# A nanobody against a bacterial cyclic nucleotide-binding domain

The surface this nanobody covers on a bacterial cyclic nucleotide-binding domain-containing protein consists of a short helical turn, neighbouring loops and strands, and a largely hydrophobic helical face near the C-terminus. The binding effects and structures described here come from computation, not from measurement.

Target sequence: MIPIDELKKYEILAELDPAELKFLSAMAEATQAREGEVLIQAGLPARTLYILQEGDLMVAFPDGRAITLHKPGGVVGWSALVSPAGYTASVTCLTDCTFVTFSGSELLRLVQRNVAMGTKIMRNISKVLSRRLPFLQEEDRQRLRKGR

Starting nanobody: QVQLVESGGGSVQAGGSLRLSCAASGQIFRSYIMGWFRQAPGKEREGVAALLLFFSVPYYADSVKGRFTVSLDNAKNTVYLQMNSLKPEDTALYYCAAVEFFDGIIVGRRDFRYWGQGTQVTVSA

The predicted pose of the binder on its target:
Amino acid sequence: MIPIDELKKYEILAELDPAELKFLSAMAEATQAREGEVLIQAGLPARTLYILQEGDLMVAFPDGRAITLHKPGGVVGWSALVSPAGYTASVTCLTDCTFVTFSGSELLRLVQRNVAMGTKIMRNISKVLSRRLPFLQEEDRQRLRKGR
Amino acid sequence: QVQLVESGGGSVQAGGSLRLSCAASGQIFRSYIMGWFRQAPGKEREGVAALLLFFSVPYYADSVKGRFTVSLDNAKNTVYLQMNSLKPEDTALYYCAAVEFFDGIIVGRRDFRYWGQGTQVTVSA
């Protein structure tokens, strides 16, 4: 059980009311992983969505690209929300890390059963994911191409 | 494998509307992102809109936001681009494209695996 006061700080859970957050609090789990641990391996079944509480992660893609993620509230394992799916990137802990986790299937089921909460969560996901679509924003593409 | 075929292009006066269609043959999975791109003569191909199929969530470039709408018809396996309030600067060859959803979600133009042949849109003053 993750406190509501913590959950409401995460961008994908923004603007949910206390009753909605209570549902999520009951299904959310706390996990931790050690420095060097492979949290997510590309190609394996995608079941768990991870929200970073603390630590640094390396996200590595099969095509050789890699990024680091160190901001609390950052999300890895998005493929868990898309069924059936395998993970499309690998994630390694660069430090000891702590997470809030959700079962992707349980979260999706909740979103589908509760239209008001589901609409808010999907809107929040849309906002987070929009910053990861650089083909609509030339500025981000140029930065990625230079690799600096 | 997926093949994408655009249709619905044509000529229209400024202020007019067109609806482009992108019909997919083959298996389009709900895990895909569908994109619309355009290329004007002498310019680089640019992203216009995207639709995350599983979430039915649309995204738009700033230059078309509020004028263009992307949507999906699952029964026909077809994505639409409704273009309203067209301007001469919208004149371009329009392409649809598809790519599988990525964890980590950094999707550039080069990540799109499947491309249509394009449909011409010409907007006269």

Numbering is sequential along each chain and follows no antibody scheme. At the start, the binder's CDR2 lies against target Leu81, Val82, Met122 and the stretch from Ser126 to Leu133. CDR3 reaches target Trp78, Thr88 and Arg132, while framework and loop residues surround target Phe135.

All mutations are in the binder. Each mutant is built on and compared with the reference, the best design up to that point.

## The Val82 patch and the Ser126 helix

If F54L, P58G, F102Y and I106T are made together, the binder is predicted to bind the target better. Leu54 keeps target Val82 but gives up Leu108, and position 58 has no steady contact either way. Tyr102 settles against target Phe61 and Thr88, and Thr106 against Arg132 and Pro134, where their predecessors made only glancing contact. This closer CDR3 fit may outweigh some contacts lost by binder Asp103. The mutant becomes the reference.

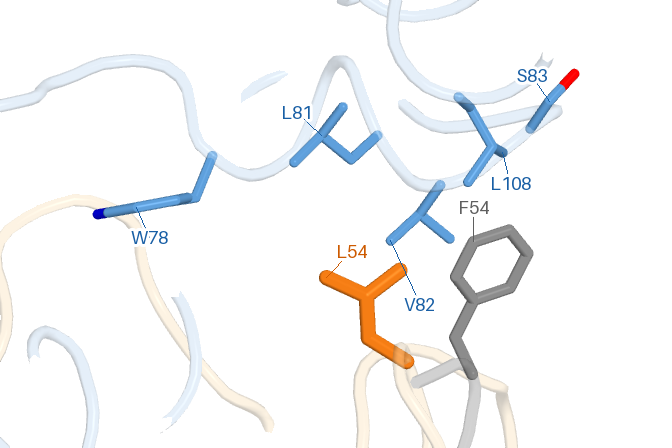
F54L near target Trp78, Leu81, Val82 and Leu108, with the old side chain gray, the new one orange and target residues blue. The close-ups each come from a single predicted structure, whose polar contacts are dashed; the description keeps to bonds found in a majority of the models.

By the model's reckoning, the Y59L, I105V mutant is a weaker binder than the reference. Binder Tyr59 hydrogen-bonds to the backbone of target Ser126 and lies along Ser130 and Leu133. Leucine has no hydroxyl and retains only Ser130, a plausible cost. Position 105 also trades target Phe61 for Ile67. Neither mutation is kept.

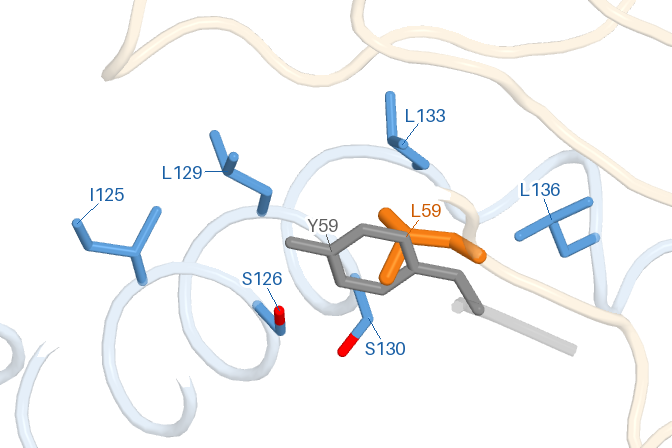
Y59L beside target Ser126, Leu129, Ser130 and Leu133.

## The Trp78 turn and its hydrophobic neighbours

For A50E, F55Y, V57F and D103W, the takeaway is that predicted binding deteriorates sharply. The mutant cannot be placed reliably, so only the old contacts offer clues. Binder Ala50 touches target Phe135, an awkward neighbour for a charge, and Phe55 sits among Leu81, Met122, Ile125 and Leu129. Binder Asp103 hydrogen-bonds to the target's Trp78 backbone, where tryptophan would probably fit poorly. The reference stands.

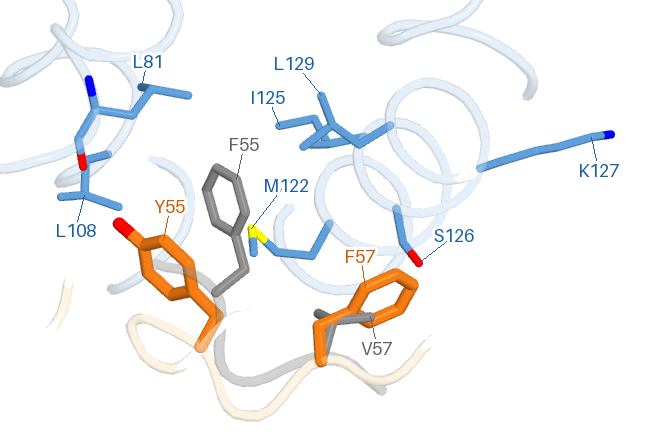
F55Y and V57F laid onto the earlier design's pose, near target Leu81, Met122, Ile125, Ser126 and Leu129.

The I33R, L54E, Y102D, F112Y mutant is annotated as strongly affinity-lowering in the prediction and is set aside. No dependable binding mode emerges. Charges replace side chains facing target Leu133, Val82 and Phe61 respectively, and a hydroxyl is added near Phe135. Stripping water from charged groups on such greasy surfaces is likely to be costly.

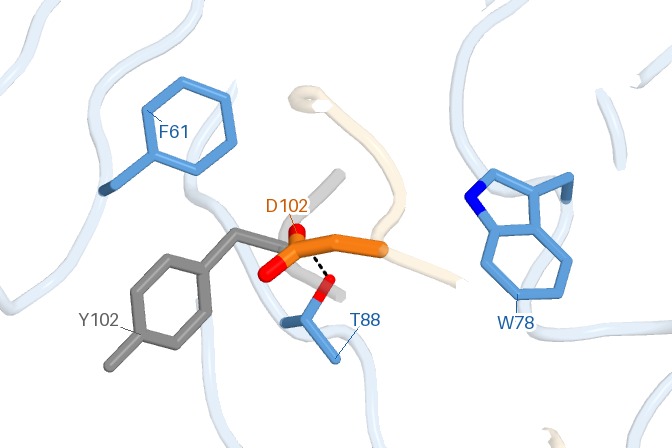
Y102D with target Phe61, Trp78 and Thr88.

If I33M, A50V, D103T and D111S are tested together, they should come out far behind the reference, which stays. The mutant's position on the target is uncertain. Threonine lacks the carboxylate that binder Asp103 presents to the target's Trp78 turn, and Val50 may crowd target Phe135. Binder Ile33 and Asp111 have only marginal contacts to lose.

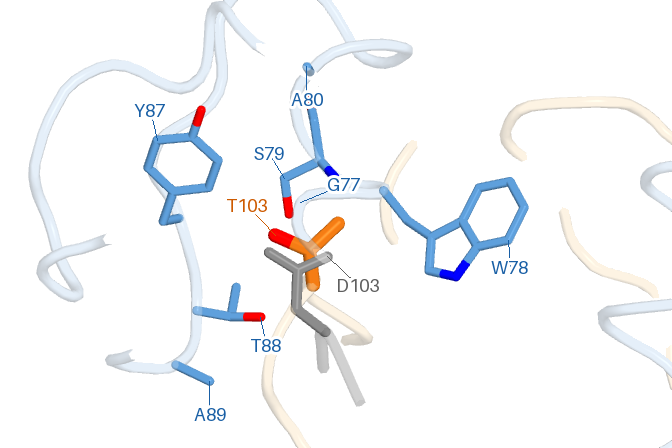
D103T laid onto the earlier design's pose, among target Gly77, Trp78, Ser79 and Thr88.

With L54Y, F55L, G108K and F112M, the binder is expected to bind much worse, and the set is dropped. The model again finds no convincing placement. Binder positions 55 and 112 stay hydrophobic but lose the rings that meet the target's Met122 patch and Phe135, suggesting that shape matters as well as greasiness. The added bulk at 54 and 108 could also contribute.

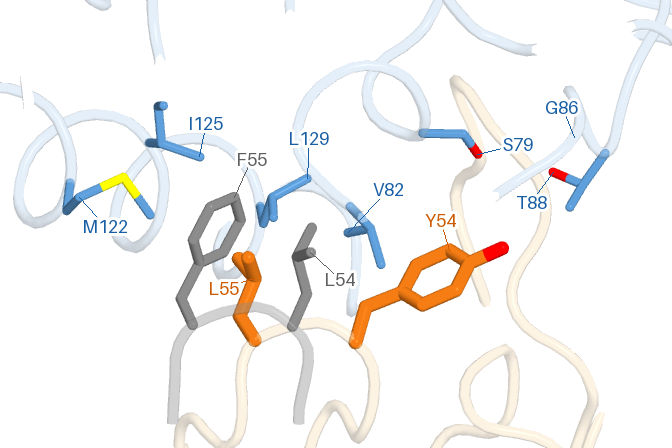
F55L and L54Y near target Val82, Met122, Ile125 and Leu129.

The model rates the L54F, F55R, D111E, F112V mutant a far weaker binder than the reference, and its orientation is unresolved. Arginine would bring a charge into the hydrophobic site of binder Phe55, while Val112 may fall short of target Phe135. Phe54 restores the starting residue and Glu111 preserves a charge, so these seem milder changes. None is kept.

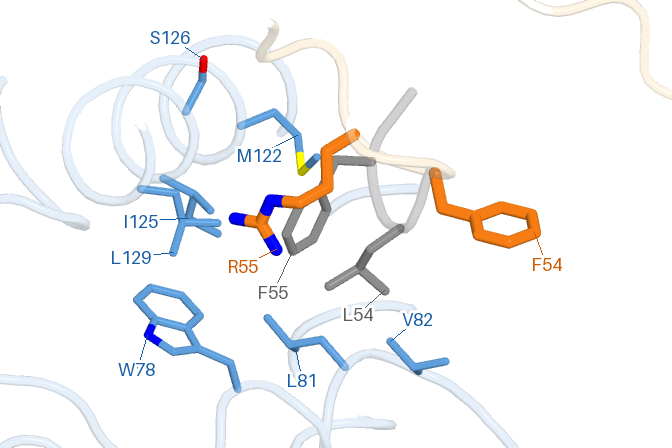
F55R and L54F laid onto the earlier design's pose, near target Leu81, Val82, Met122 and Leu129.

## Around Arg132 and Leu133

With V57L and I105G, predicted binding improves. The longer Leu57 rests on target Ser126, which valine only grazes. Gly105 gives up contact with target Phe61 but gains a backbone hydrogen bond to Arg132, perhaps because glycine lets the loop bend more freely. Either mutation could be responsible, and both enter the reference.

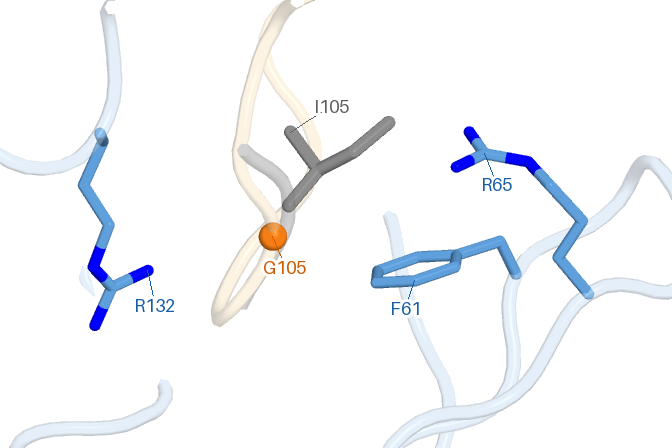
I105G near target Phe61, Arg65 and Arg132.

The combination of I33T, L54F, E100K and G105I is classed as affinity-lowering by the model. Ile105 recovers target Phe61 at the expense of the hydrogen bond to Arg132. Phe54 keeps target Val82 but loses Trp78, and binder Phe55 and Phe101 lose target Met122 and Leu129 respectively. Thr33 and Lys100 make little or no contact. The reference is unchanged.

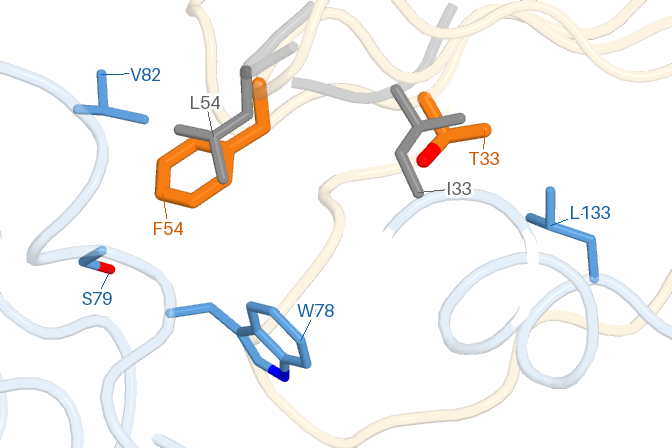
L54F and I33T with target Trp78, Ser79, Val82 and Leu133.

A test of F29S, S31N, I33V and R110E should put the mutant ahead of the reference. Although smaller than isoleucine, Val33 sits more firmly against target Leu133, and Asn31 just reaches Thr88. Binder Val107 also gains target Leu133, and binder Asp103 regains Ser79 and Tyr87. Positions 29 and 110 have no steady contacts, so the benefit may come from better seating of the loops. All four mutations are carried forward.

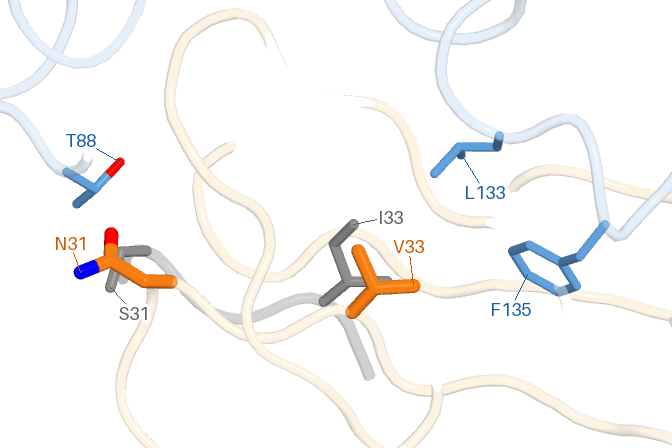
I33V and S31N near target Thr88, Leu133 and Phe135.

## The helical face and the Phe135 end

Making N31L, F55M, Y59I and E110Y is predicted to leave binding much worse, with no trustworthy model of the complex. Flexible methionine replaces the binder ring that meets target Leu81, Val82 and Leu129, and Ile59 cannot make tyrosine's hydrogen bond to target Ser126. These look more consequential than the changes at the peripheral positions 31 and 110. The reference stays.

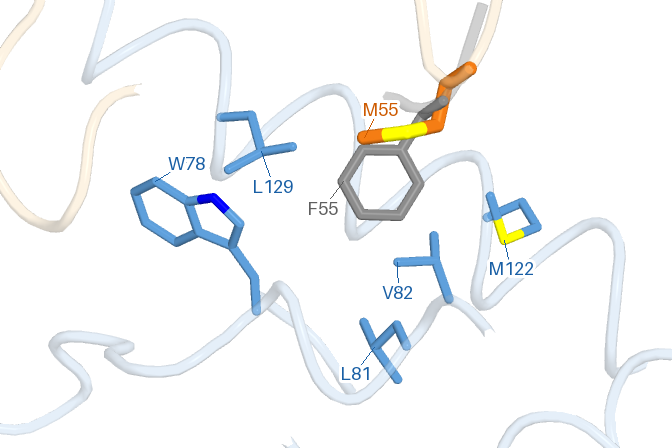
F55M laid onto the earlier design's pose, among target Trp78, Leu81, Val82 and Leu129.

As modelled, the T106W, G108L, R109M, F112V mutant is a weaker binder and is not adopted. Trp106 adds target Arg131, and Leu108 leans on Pro134, but Val112 and Met109 no longer reach Phe135. Binder Arg30 also loses its hydrogen bond to the backbone of target Pro84. Extra contact at the edge apparently does not repay these losses.

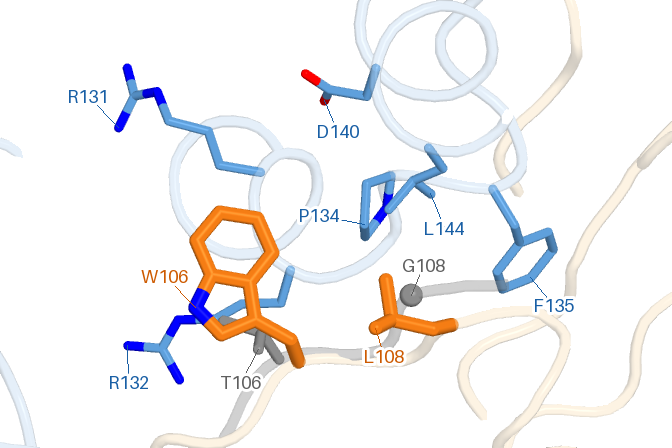
T106W and G108L beside target Arg131, Arg132, Pro134 and Phe135.

For L57G, D103L, G105L and R109G, computed binding deteriorates greatly, and the mutant has no clear placement. In the reference, binder Asp103 hydrogen-bonds to the backbones of target Trp78, Ser79 and Thr88 and to the Ser79 and Thr88 side chains. A leucine side chain offers no such bonds. Gly57 also removes the side chain resting on target Ser126, and Leu105 may restrict the loop. The set is discarded.

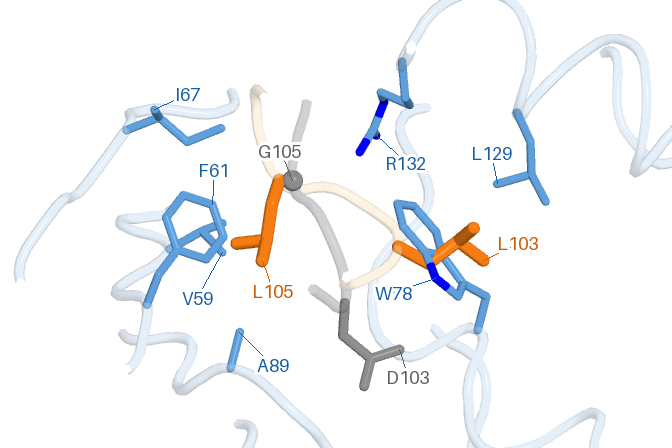
D103L and G105L laid onto the earlier design's pose, near target Phe61, Trp78, Ala89 and Arg132.

## The strands and the flanking helices

The L54I, Y102T, G104L, G105A mutant carries a predicted affinity-lowering label and is not retained. Ile54 still meets target Val82, and Leu104 reaches Val59 and Val76 while keeping its backbone bond to Arg132. However, Ala105 exchanges its own Arg132 bond for contact with target Phe61, and Thr102 loses Pro62. Binder Asp103 gains a bond to target Gly77 but loses those to Ser79, suggesting that the loop tip has moved.

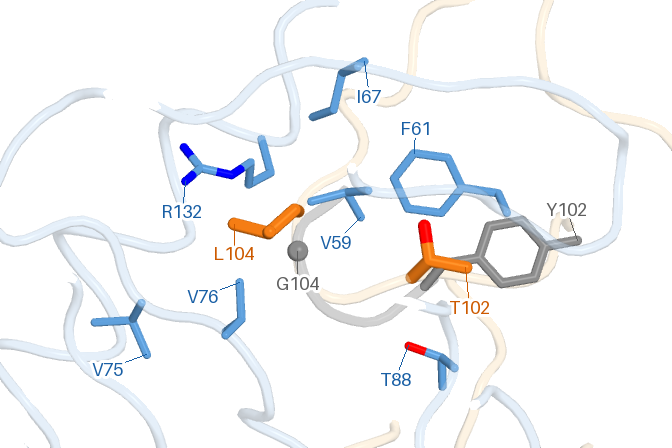
G104L and Y102T with target Val59, Phe61, Val76 and Thr88.

If V33I, L54V, Y59L and G108N are tested, the mutant should fall far behind the reference, which is kept. Leu59 touches target Ser126 and Ser130 but loses the hydrogen bond and Leu133, and Ile33 also loosens on Leu133. Val54 and Asn108 change little. A poorer hold on the target helix is plausible, though the contacts do not fully explain so large a drop.

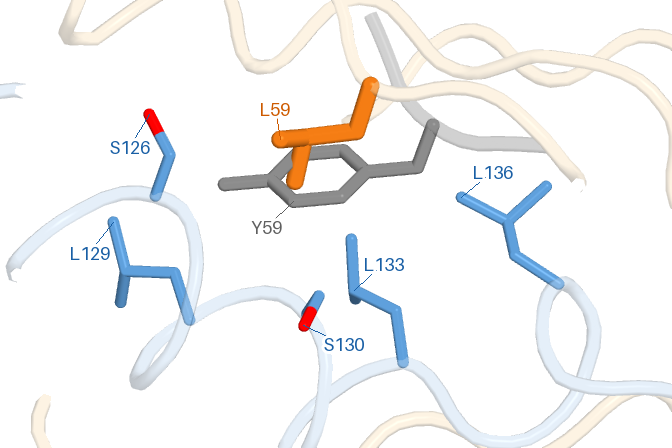
Y59L against target Ser126, Leu129, Ser130 and Leu133.

Introducing F55T, F101V, E110K and D111G is expected to make binding far worse. The binder shifts, with Thr55 leaving target Leu81, Val82 and Leu129 for Met122, Ile125 and Ser126. Val101 keeps only target Leu129, losing Trp78, Arg132 and Leu133, and Gly111 forfeits the salt bridge to target Arg65. New hydrogen bonds to target Ser126, Asp140 and Arg143 seem a poor exchange for the two rings and the ion pair. The reference remains.

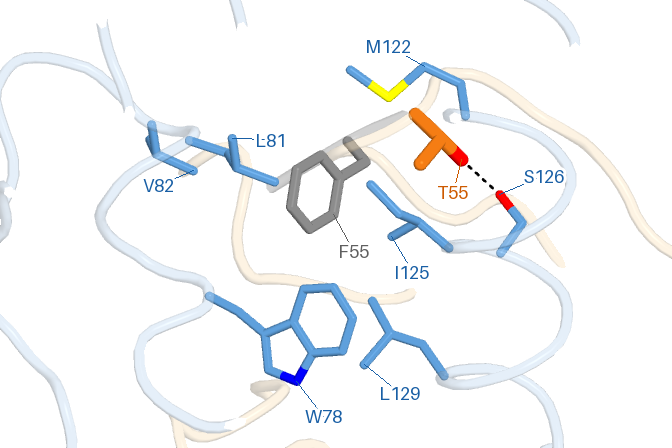
F55T near target Leu81, Val82, Met122, Ser126 and Leu129.

By the model's estimate, the R30S, N31D, G104F, G105L mutant binds more weakly than the reference and is not kept. Phe104 spreads across target Val59, Ile67, Leu69 and Val76, and Leu105 meets Phe61 and Arg65, but both lose their backbone bonds to Arg132. Binder Asp103 again swaps its bonds to target Ser79 for one to Gly77, and Ser30 loses target Pro84. Asp31 remains marginal. The added hydrophobic contact seems not to cover the polar losses.

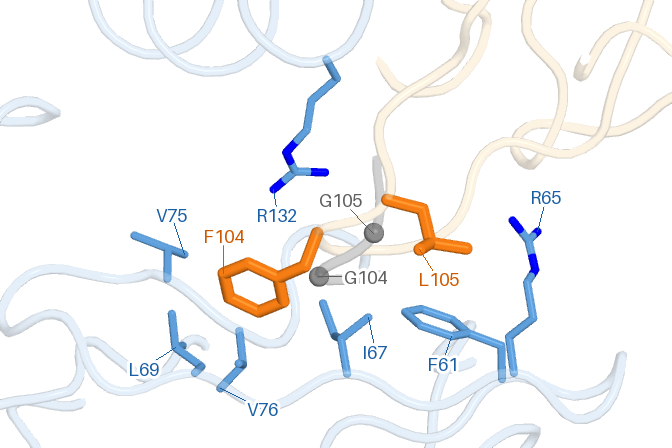
G104F and G105L among target Val59, Phe61, Ile67, Val76 and Arg132.

## The whole interface

The best design carries F29S, S31N, I33V, F54L, V57L, P58G, F102Y, I105G, I106T and R110E. It is predicted to bind far better than the starting nanobody, with moderate confidence in the modelled interface.

Final nanobody: QVQLVESGGGSVQAGGSLRLSCAASGQISRNYVMGWFRQAPGKEREGVAALLLLFSLGYYADSVKGRFTVSLDNAKNTVYLQMNSLKPEDTALYYCAAVEFYDGGTVGREDFRYWGQGTQVTVSA

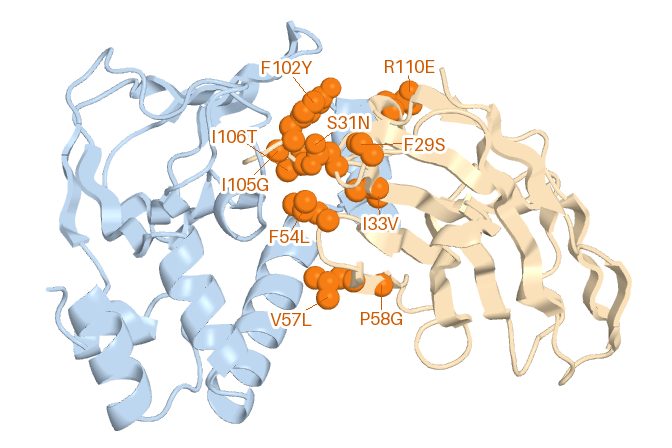
The final complex, with the target pale blue, the binder pale orange and side chains that differ from the start as orange spheres.

Every mutant combines several mutations, so preferences at individual positions are inferences. The predictions favor aspartate at binder position 103, hydrogen-bonded into the target's Trp78 turn and Thr88, and phenylalanine at 55 against target Leu81, Val82 and Leu129. Every mutant replacing either is predicted to bind far worse. They also favor binder Tyr59 for its bond to the target's Ser126 backbone, Phe101 between target Trp78 and Leu133, and Phe37, Ala50 and Phe112 around target Phe135.

Around these, the preferred binder residues are valine at 33, leucine at 54 and 57, tyrosine at 102 and threonine at 106. Glycines at 104 and 105, together with Val107, offer backbone hydrogen bonds to target Arg132. Binder Arg30 and Asp111 supply polar links to target Pro84 and Arg65.

The predictions argue against putting charges on the hydrophobic patches, removing the central aromatic rings, or filling the CDR3 tip with bulky side chains that gain contact at the expense of its hydrogen bonds.